The target is a bacterial protein containing a SirA-like domain. The site is a mostly helical surface, with a hydrophobic patch bordered by a loop and several charged side chains.

Target sequence: MTQLTADVTLDCTGLACPLPILKLSKAIAGMQPGQIIELIGTDSGSKDDVPAFCQRTNNTLLASREEGGRFIFYVKKGL

The starting binder is an antibody Fv: VH: QVQLVQSGAEVKKPGASVKVSCKASGYTFIQLLSHWVRQAPGQGLEWMGYIFQKISKDKYNEKFKGKATMTSDTSASTAYMELSSLRSDDTAVYYCARNPEDSLALKYWGQGTTVTVSS VL: DIVMTQSPSTLSASVGDRVTITCKASQSIYKKLAWYQQKPGKAPKLLISDASTLQSGVPSRFSGSGSGTEFTLTISSLQPDDFATYFCQQAYTNSLTFGQGTKLEIK

Predicted starting complex, target first:
């Protein structure tokens, strides 16, 4: 079993969409290609916004899950 | 730091259209939401909507759907707002504004563009 | 939509006065409230975010408080530069709404 290990954790709990994407975009800009960021949010709009971000910016959505009213995403920075 | 510079004042006749521009500098344009806010003479502030080019998403205040169209040109770092089928009650100052990454408070404002619609 | 109601609509005061403006939300917005100052012919200026966080360059005589549905903006000792219109705005949802404004006039 492979467990994803994030290099960066970005806590966006309590932020209304699309604020988590603004923070994700800034955080990823400071990362190295191939590094993984864990995004944690509470606004269900992130379920649409995170995939859209990855598609438009050529980053990879590795996994997502929901637990306890939280939406968690693992995004790998592309080249 | 973010600076927003809007296009100049416009005088239009009823039925015409107008396109207001908002050029951003000092920050990556595509990474911010571009908001538009209306202020009729002597009145308060009305949020019209935002466009978020980074993910091709927008949100309109229902009041302005069909009246306003928000677009952007990433290569020119410019947001646009077009008003169609102008009426005299569209006379107002139109502001562009931007929120920071951690709040929907509008920290950055353009200088405003006065649109006057008269016969 | 979340309705924001300010009071009073107009406030007359003298230099040196302590001034309080209130803003009520139609539902809880936690601390997601912003205050703006606007002078004639100028764009609004953000003074306070998150109910109480003073923006850089804003004089310390300005303060904000409140949470939930009731918020206040206080100017501890009014200066000539403070005569303006003040707006609150909820920053809790992505359908932004403003209060109707409070005009602060010289007495």

Residues are numbered sequentially along each chain, not by an antibody scheme. All structures and binding effects here are computed, not measured. Each step is compared with the reference, the best design so far.

## Step 1: Both chains

Heavy-chain Q31F and K107D come with light-chain K31S and N94S. Heavy-chain Q31 hydrogen-bonds to target S25, and light-chain N94 to the backbone of target C17; neither lysine has a steady contact.

Predicted affinity rises sharply, and this becomes the reference. Heavy-chain F31 lies against target K26 and A29, light-chain S94 only grazes the target, and heavy-chain D102 gains a salt bridge to target K23. The new packing may help, but no mutation can be credited alone.

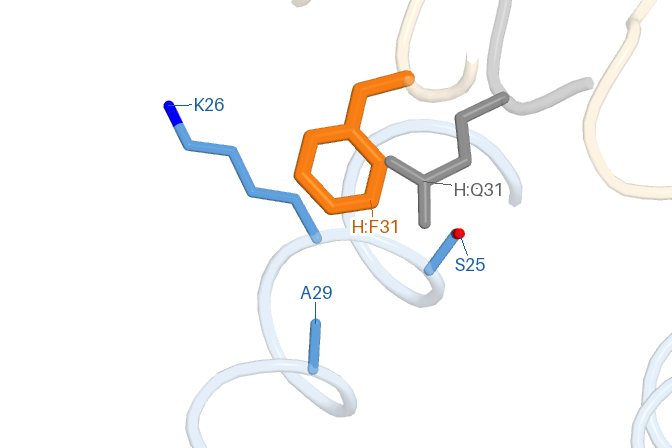
Heavy-chain Q31F near target S25, K26 and A29, with the old side chain gray, the new one orange and target residues blue. In every panel, a dashed line is a polar contact in that particular model; the text goes by what most predictions agree on, which may be fewer bonds.

## Step 2: Light-chain 94

Light-chain S94R replaces a serine that brushes target C17 and P18. Predicted binding is essentially unchanged, so serine stays. The arginine meets C17 and pairs with target D49, while heavy-chain K57 loses its salt bridge to D49, suggesting an even trade.

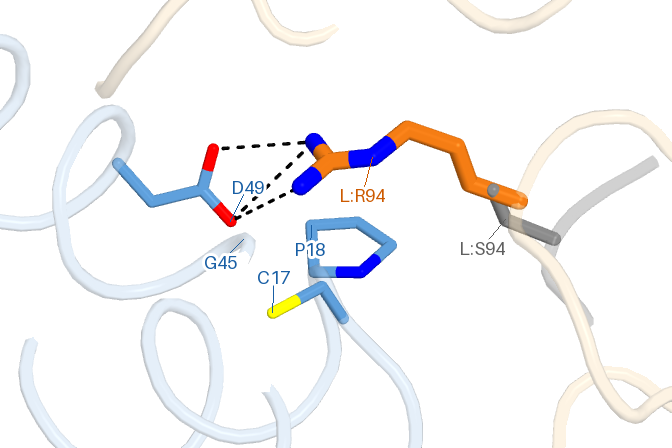
Light-chain S94R near target C17, P18 and D49.

## Step 3: Methionine at 33

Heavy-chain L33M alters a CDR-H1 leucine resting on target P18 and L22. Predicted affinity decreases. Methionine reaches the same residues, though heavy-chain D102 loses its salt bridge. A longer, more flexible side chain may fit less well.

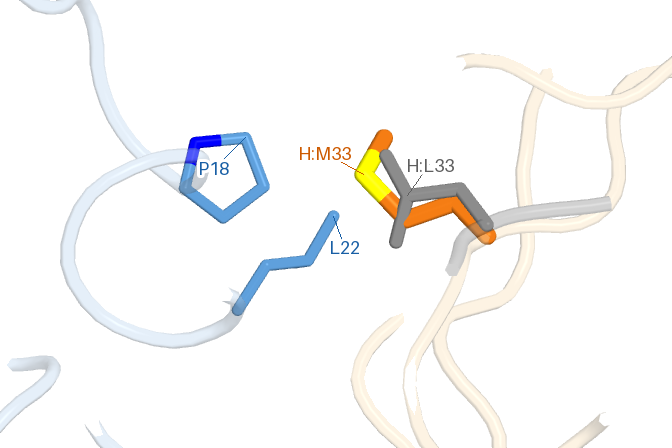
Heavy-chain L33M beside target P18 and L22.

## Step 4: Phenylalanine at 104

In CDR-H3, heavy-chain L104F replaces a leucine touching target L19. Predicted binding is improved, and the mutation is carried forward. The ring covers both P18 and L19 of the target, and this broader hydrophobic contact probably outweighs losing the heavy-chain D102 salt bridge.

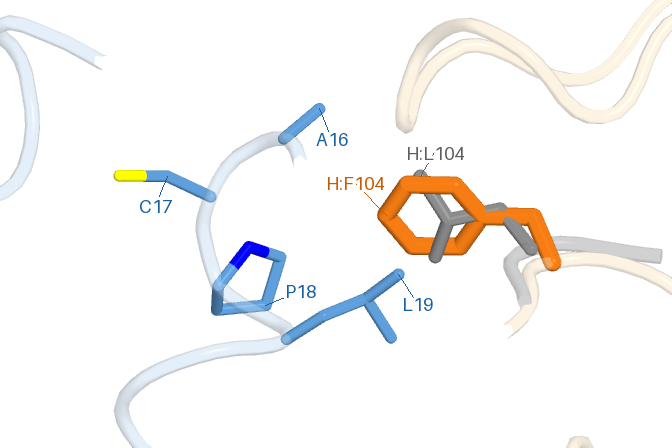
Heavy-chain L104F beside target P18 and L19.

## Step 5: Two polar side chains

Heavy-chain L33H and E101S replace the leucine on target P18 and L22 and a glutamate salt-bridged to target K23 and K26. Predicted affinity falls steeply. The complex cannot be modelled reliably, so new contacts are unknown. Polar histidine on a hydrophobic patch is one plausible cause.

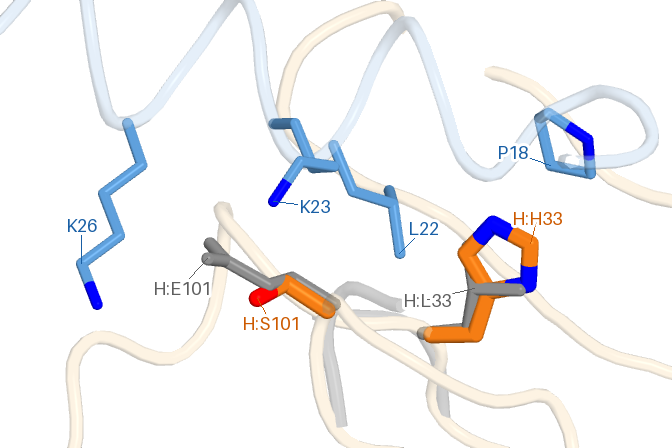
Heavy-chain L33H and E101S, overlaid on the reference pose, near target P18, L22, K23 and K26.

## Step 6: Valine at 33

Heavy-chain L33V shortens the side chain facing target P18 and L22. Predicted affinity holds about level, and leucine stays. Valine keeps only L22, but heavy-chain F52 picks up P18, which may compensate.

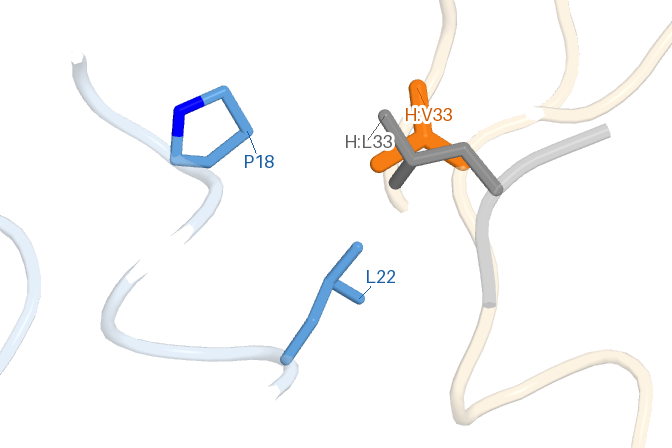
Heavy-chain L33V beside target P18 and L22.

## Step 7: Methionines and tyrosines

Heavy-chain L33M, Y50M, E101Y and F104Y arrive together. The old glutamate pairs with target K23 and K26; the others all touch target P18.

Predicted binding is greatly reduced. Both methionines keep P18, but heavy-chain Y101 forfeits the salt bridges, and Y104 leaves P18 to hydrogen-bond with the target backbone at A16 and C17. L33M was already costly alone, and altered CDR-H3 packing may add to that.

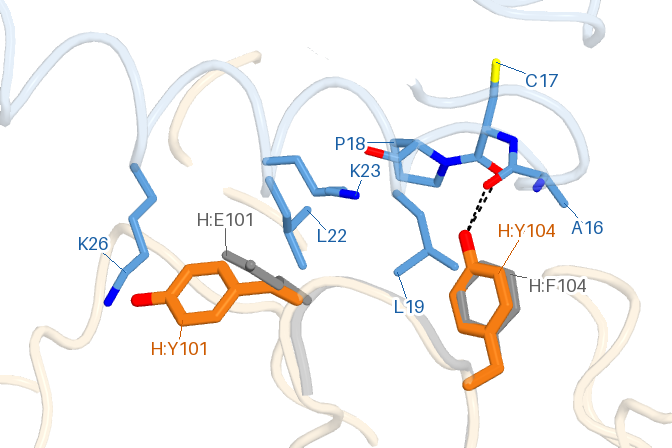
Heavy-chain F104Y and E101Y near target A16, C17, L19, L22 and K26.

## Step 8: Neighbors in CDR-H1

Heavy-chain L32F changes a leucine that skims target L22, and L33I changes the one on target P18 and L22. Predicted affinity falls. Both replacements keep those contacts, while heavy-chain I55 loses hold of target R56. Isoleucine's shape or the added ring could be responsible; the contacts do not say which.

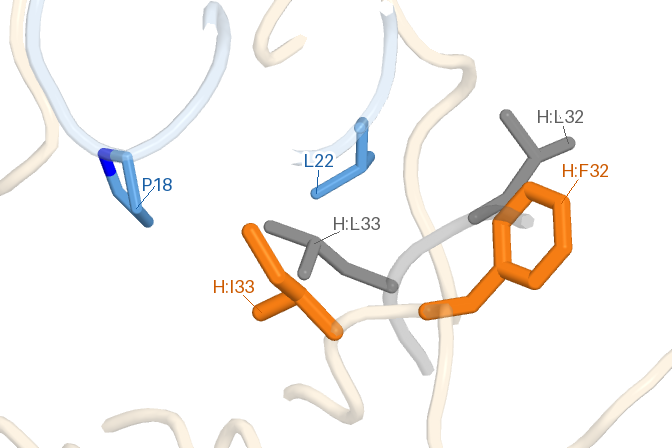
Heavy-chain L32F and L33I near target P18 and L22.

## Step 9: Lysine at 33

Heavy-chain L33K puts a charge where leucine meets target P18 and L22. The result is a large decrease in predicted affinity, with no dependable bound structure. Burying a charge against these nonpolar residues is probably too costly.

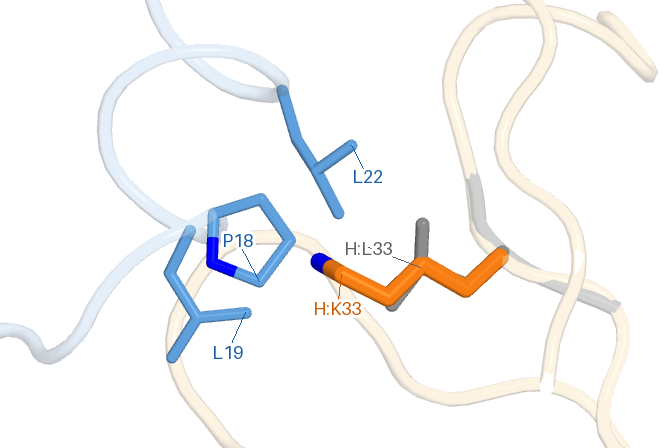
Heavy-chain L33K, overlaid on the reference pose, near target P18, L19 and L22.

## Step 10: Serine at 57

Heavy-chain K57S replaces a CDR-H2 lysine paired with target D49. Predicted binding is about the same, and lysine stays. Serine makes no lasting contact, so the salt bridge seems to add little, perhaps because water competes for both charges.

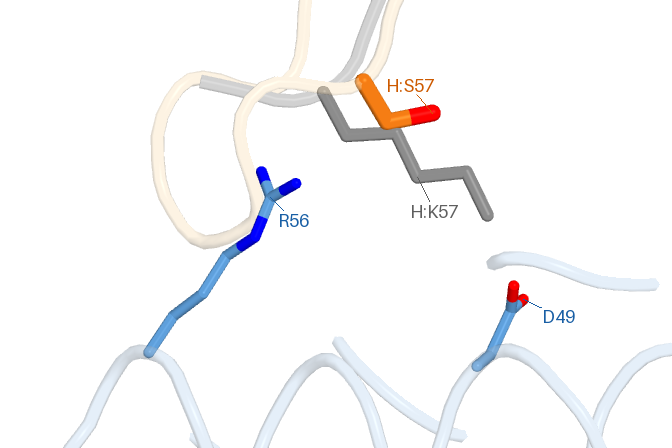
Heavy-chain K57S near target D49 and R56.

## Step 11: CDR-H2 and CDR-H3

The heavy chain takes F52Y, K54Y, S103N and F104L. Its F52 touches target I21 and L22, K54 touches target T57, S103 grazes target L19, and F104 covers target P18 and L19.

Predicted affinity decreases. Heavy-chain Y52 trades target I21 for a hydrogen bond to target S25, Y54 packs more widely, and L104 loses target P18. Undoing step 4 likely explains at least part of the loss.

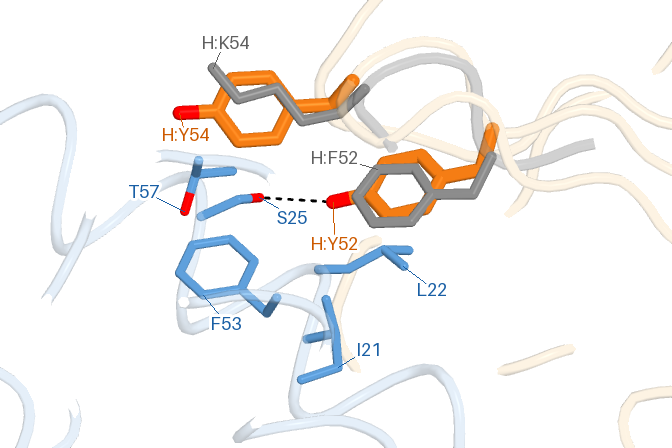
Heavy-chain F52Y and K54Y among target I21, L22, S25, F53 and T57.

## Step 12: Size and charge

Heavy-chain L33F, Y50S and E101R join light-chain S94D. The old leucine and tyrosine sit on target P18, the serine brushes it, and the glutamate pairs with target K23 and K26.

Predicted affinity falls sharply, and no trustworthy pose emerges. Disturbed packing around P18 and an arginine facing lysines could both contribute.

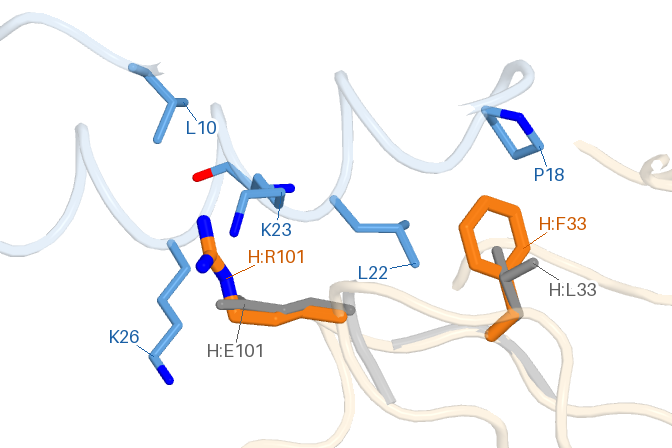
Heavy-chain E101R and L33F, overlaid on the reference pose, near target P18, L22, K23 and K26.

## Step 13: Tyrosine at 104

Heavy-chain F104Y adds a hydroxyl to the ring covering target P18 and L19. Predicted binding is strongly reduced. As in step 7, tyrosine hydrogen-bonds to the target backbone at A16 and C17, keeps L19 and loses P18. The new bonds apparently fail to repay the cost of shifting the ring and stripping water from the hydroxyl.

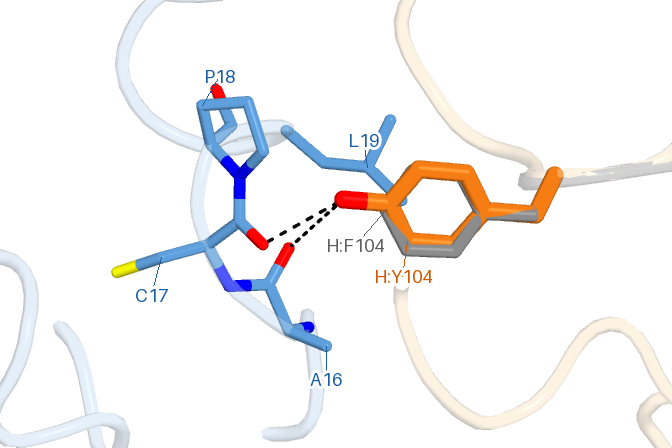
Heavy-chain F104Y beside target A16, C17, P18 and L19.

## Step 14: Two serines

Heavy-chain S56G and S103R replace serines in glancing contact with target R56 and L19, respectively. Predicted affinity hardly moves, and neither is kept. The new residues remain just as peripheral, which probably explains the tolerance.

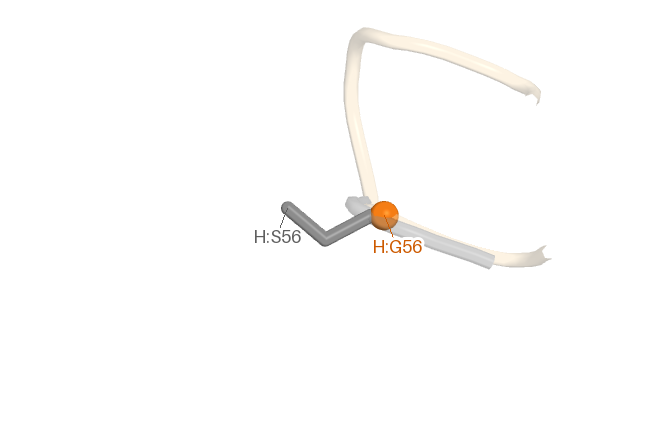
Heavy-chain S56G, with no target residue close enough to draw.

## Step 15: Across the heavy-chain loops

This step combines heavy-chain F31K, K57L, P100L and F104L. Beforehand, F31 lies on target S25, K26 and A29, K57 pairs with target D49, P100 skims target L19 and L22, and F104 covers target P18 and L19.

Predicted binding is reduced. Heavy-chain L57 finds target I21, but L100 has no steady contact, L104 loses target P18, and K31 sits near positively charged target K26. Repulsion and the missing ring at 104 are likely contributors.

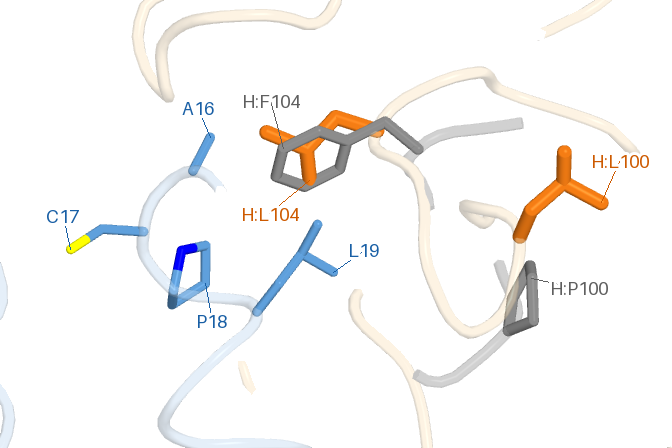
Heavy-chain F104L and P100L near target P18 and L19.

## Step 16: Phenylalanine at 57

Heavy-chain K57F swaps the lysine paired with target D49 for a ring. Predicted binding is effectively unchanged, so the reference stands. The ring rests against target D49, A52 and R56, but packing at this polar edge seems worth no more than the salt bridge.

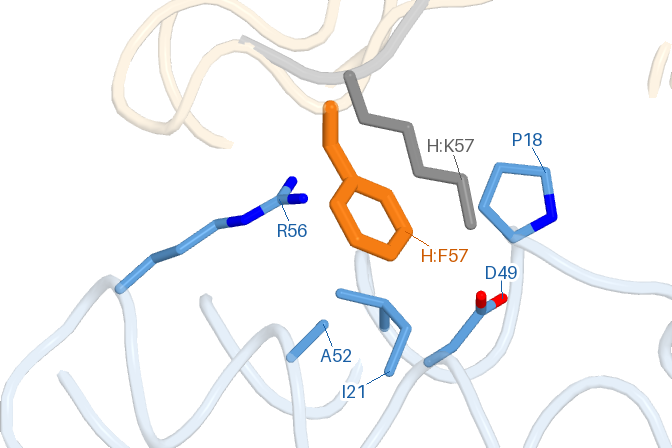
Heavy-chain K57F near target D49, A52 and R56.

## Step 17: Valine at 101

Heavy-chain E101V replaces the glutamate bridging target K23 and K26. Predicted affinity stays roughly level, and glutamate is retained. Valine nestles against target L22 and K23, possibly offsetting the lost charge pairs. Losing those bridges alone is therefore unlikely to explain steps 5, 7 and 12.

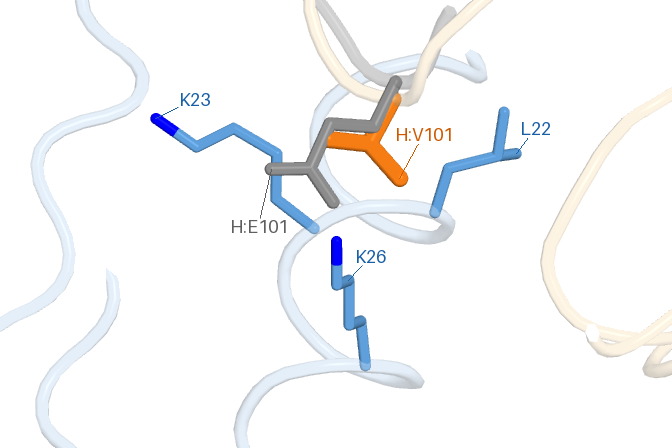
Heavy-chain E101V near target L22, K23 and K26.

## Step 18: Heavy-chain 31 and 58

Heavy-chain F31E replaces the ring on target S25, K26 and A29, while D58T changes a residue with no steady target contact.

Predicted affinity increases, and both mutations are kept. Heavy-chain E31 and K54 hydrogen-bond to target S25, and heavy-chain F52 regains target P18, although heavy-chain E101 loses its bridge to target K23. Glutamate may suit the nearby target lysines, but its effect cannot be separated from that of D58T.

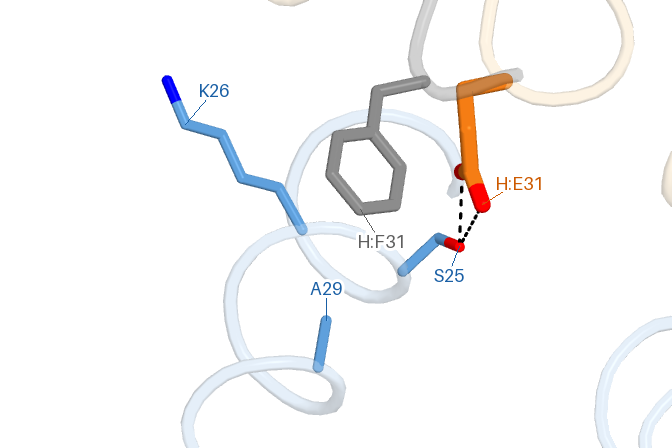
Heavy-chain F31E near target S25, K26 and A29.

## What this target wants

Step 18 gives the best design overall, with predicted affinity far above the start. It carries heavy-chain Q31E, D58T, L104F and K107D, plus light-chain K31S and N94S.

Final sequence: VH: QVQLVQSGAEVKKPGASVKVSCKASGYTFIELLSHWVRQAPGQGLEWMGYIFQKISKTKYNEKFKGKATMTSDTSASTAYMELSSLRSDDTAVYYCARNPEDSFALDYWGQGTTVTVSS VL: DIVMTQSPSTLSASVGDRVTITCKASQSIYSKLAWYQQKPGKAPKLLISDASTLQSGVPSRFSGSGSGTEFTLTISSLQPDDFATYFCQQAYTSSLTFGQGTKLEIK

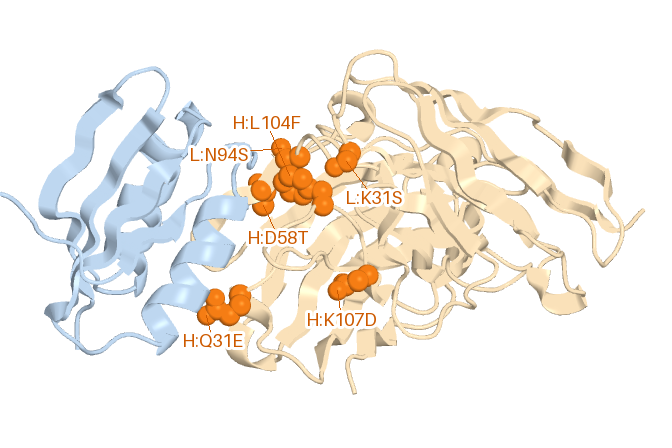
The final complex, with the target pale blue, the binder pale orange and side chains that differ from the start as orange spheres.

The predictions favor a heavy chain that covers target P18, L19, I21 and L22 with well-fitted hydrophobic side chains. Heavy-chain 104 does best with phenylalanine, and 33 with leucine or valine. Heavy-chain Y50, F52 and I55 complete the packing, though none was varied alone.

Around that core, CDR-H2 hydrogen-bonds to target S25 and R56, and heavy-chain E31, favored together with T58, also reaches S25. Salt bridges look negotiable: heavy-chain 57 accepts serine or phenylalanine, and 101 accepts valine.

The predictions argue against lysine or methionine at heavy-chain 33 and tyrosine at 104. Less certainly, they also disfavor positive charges facing target K23 and K26.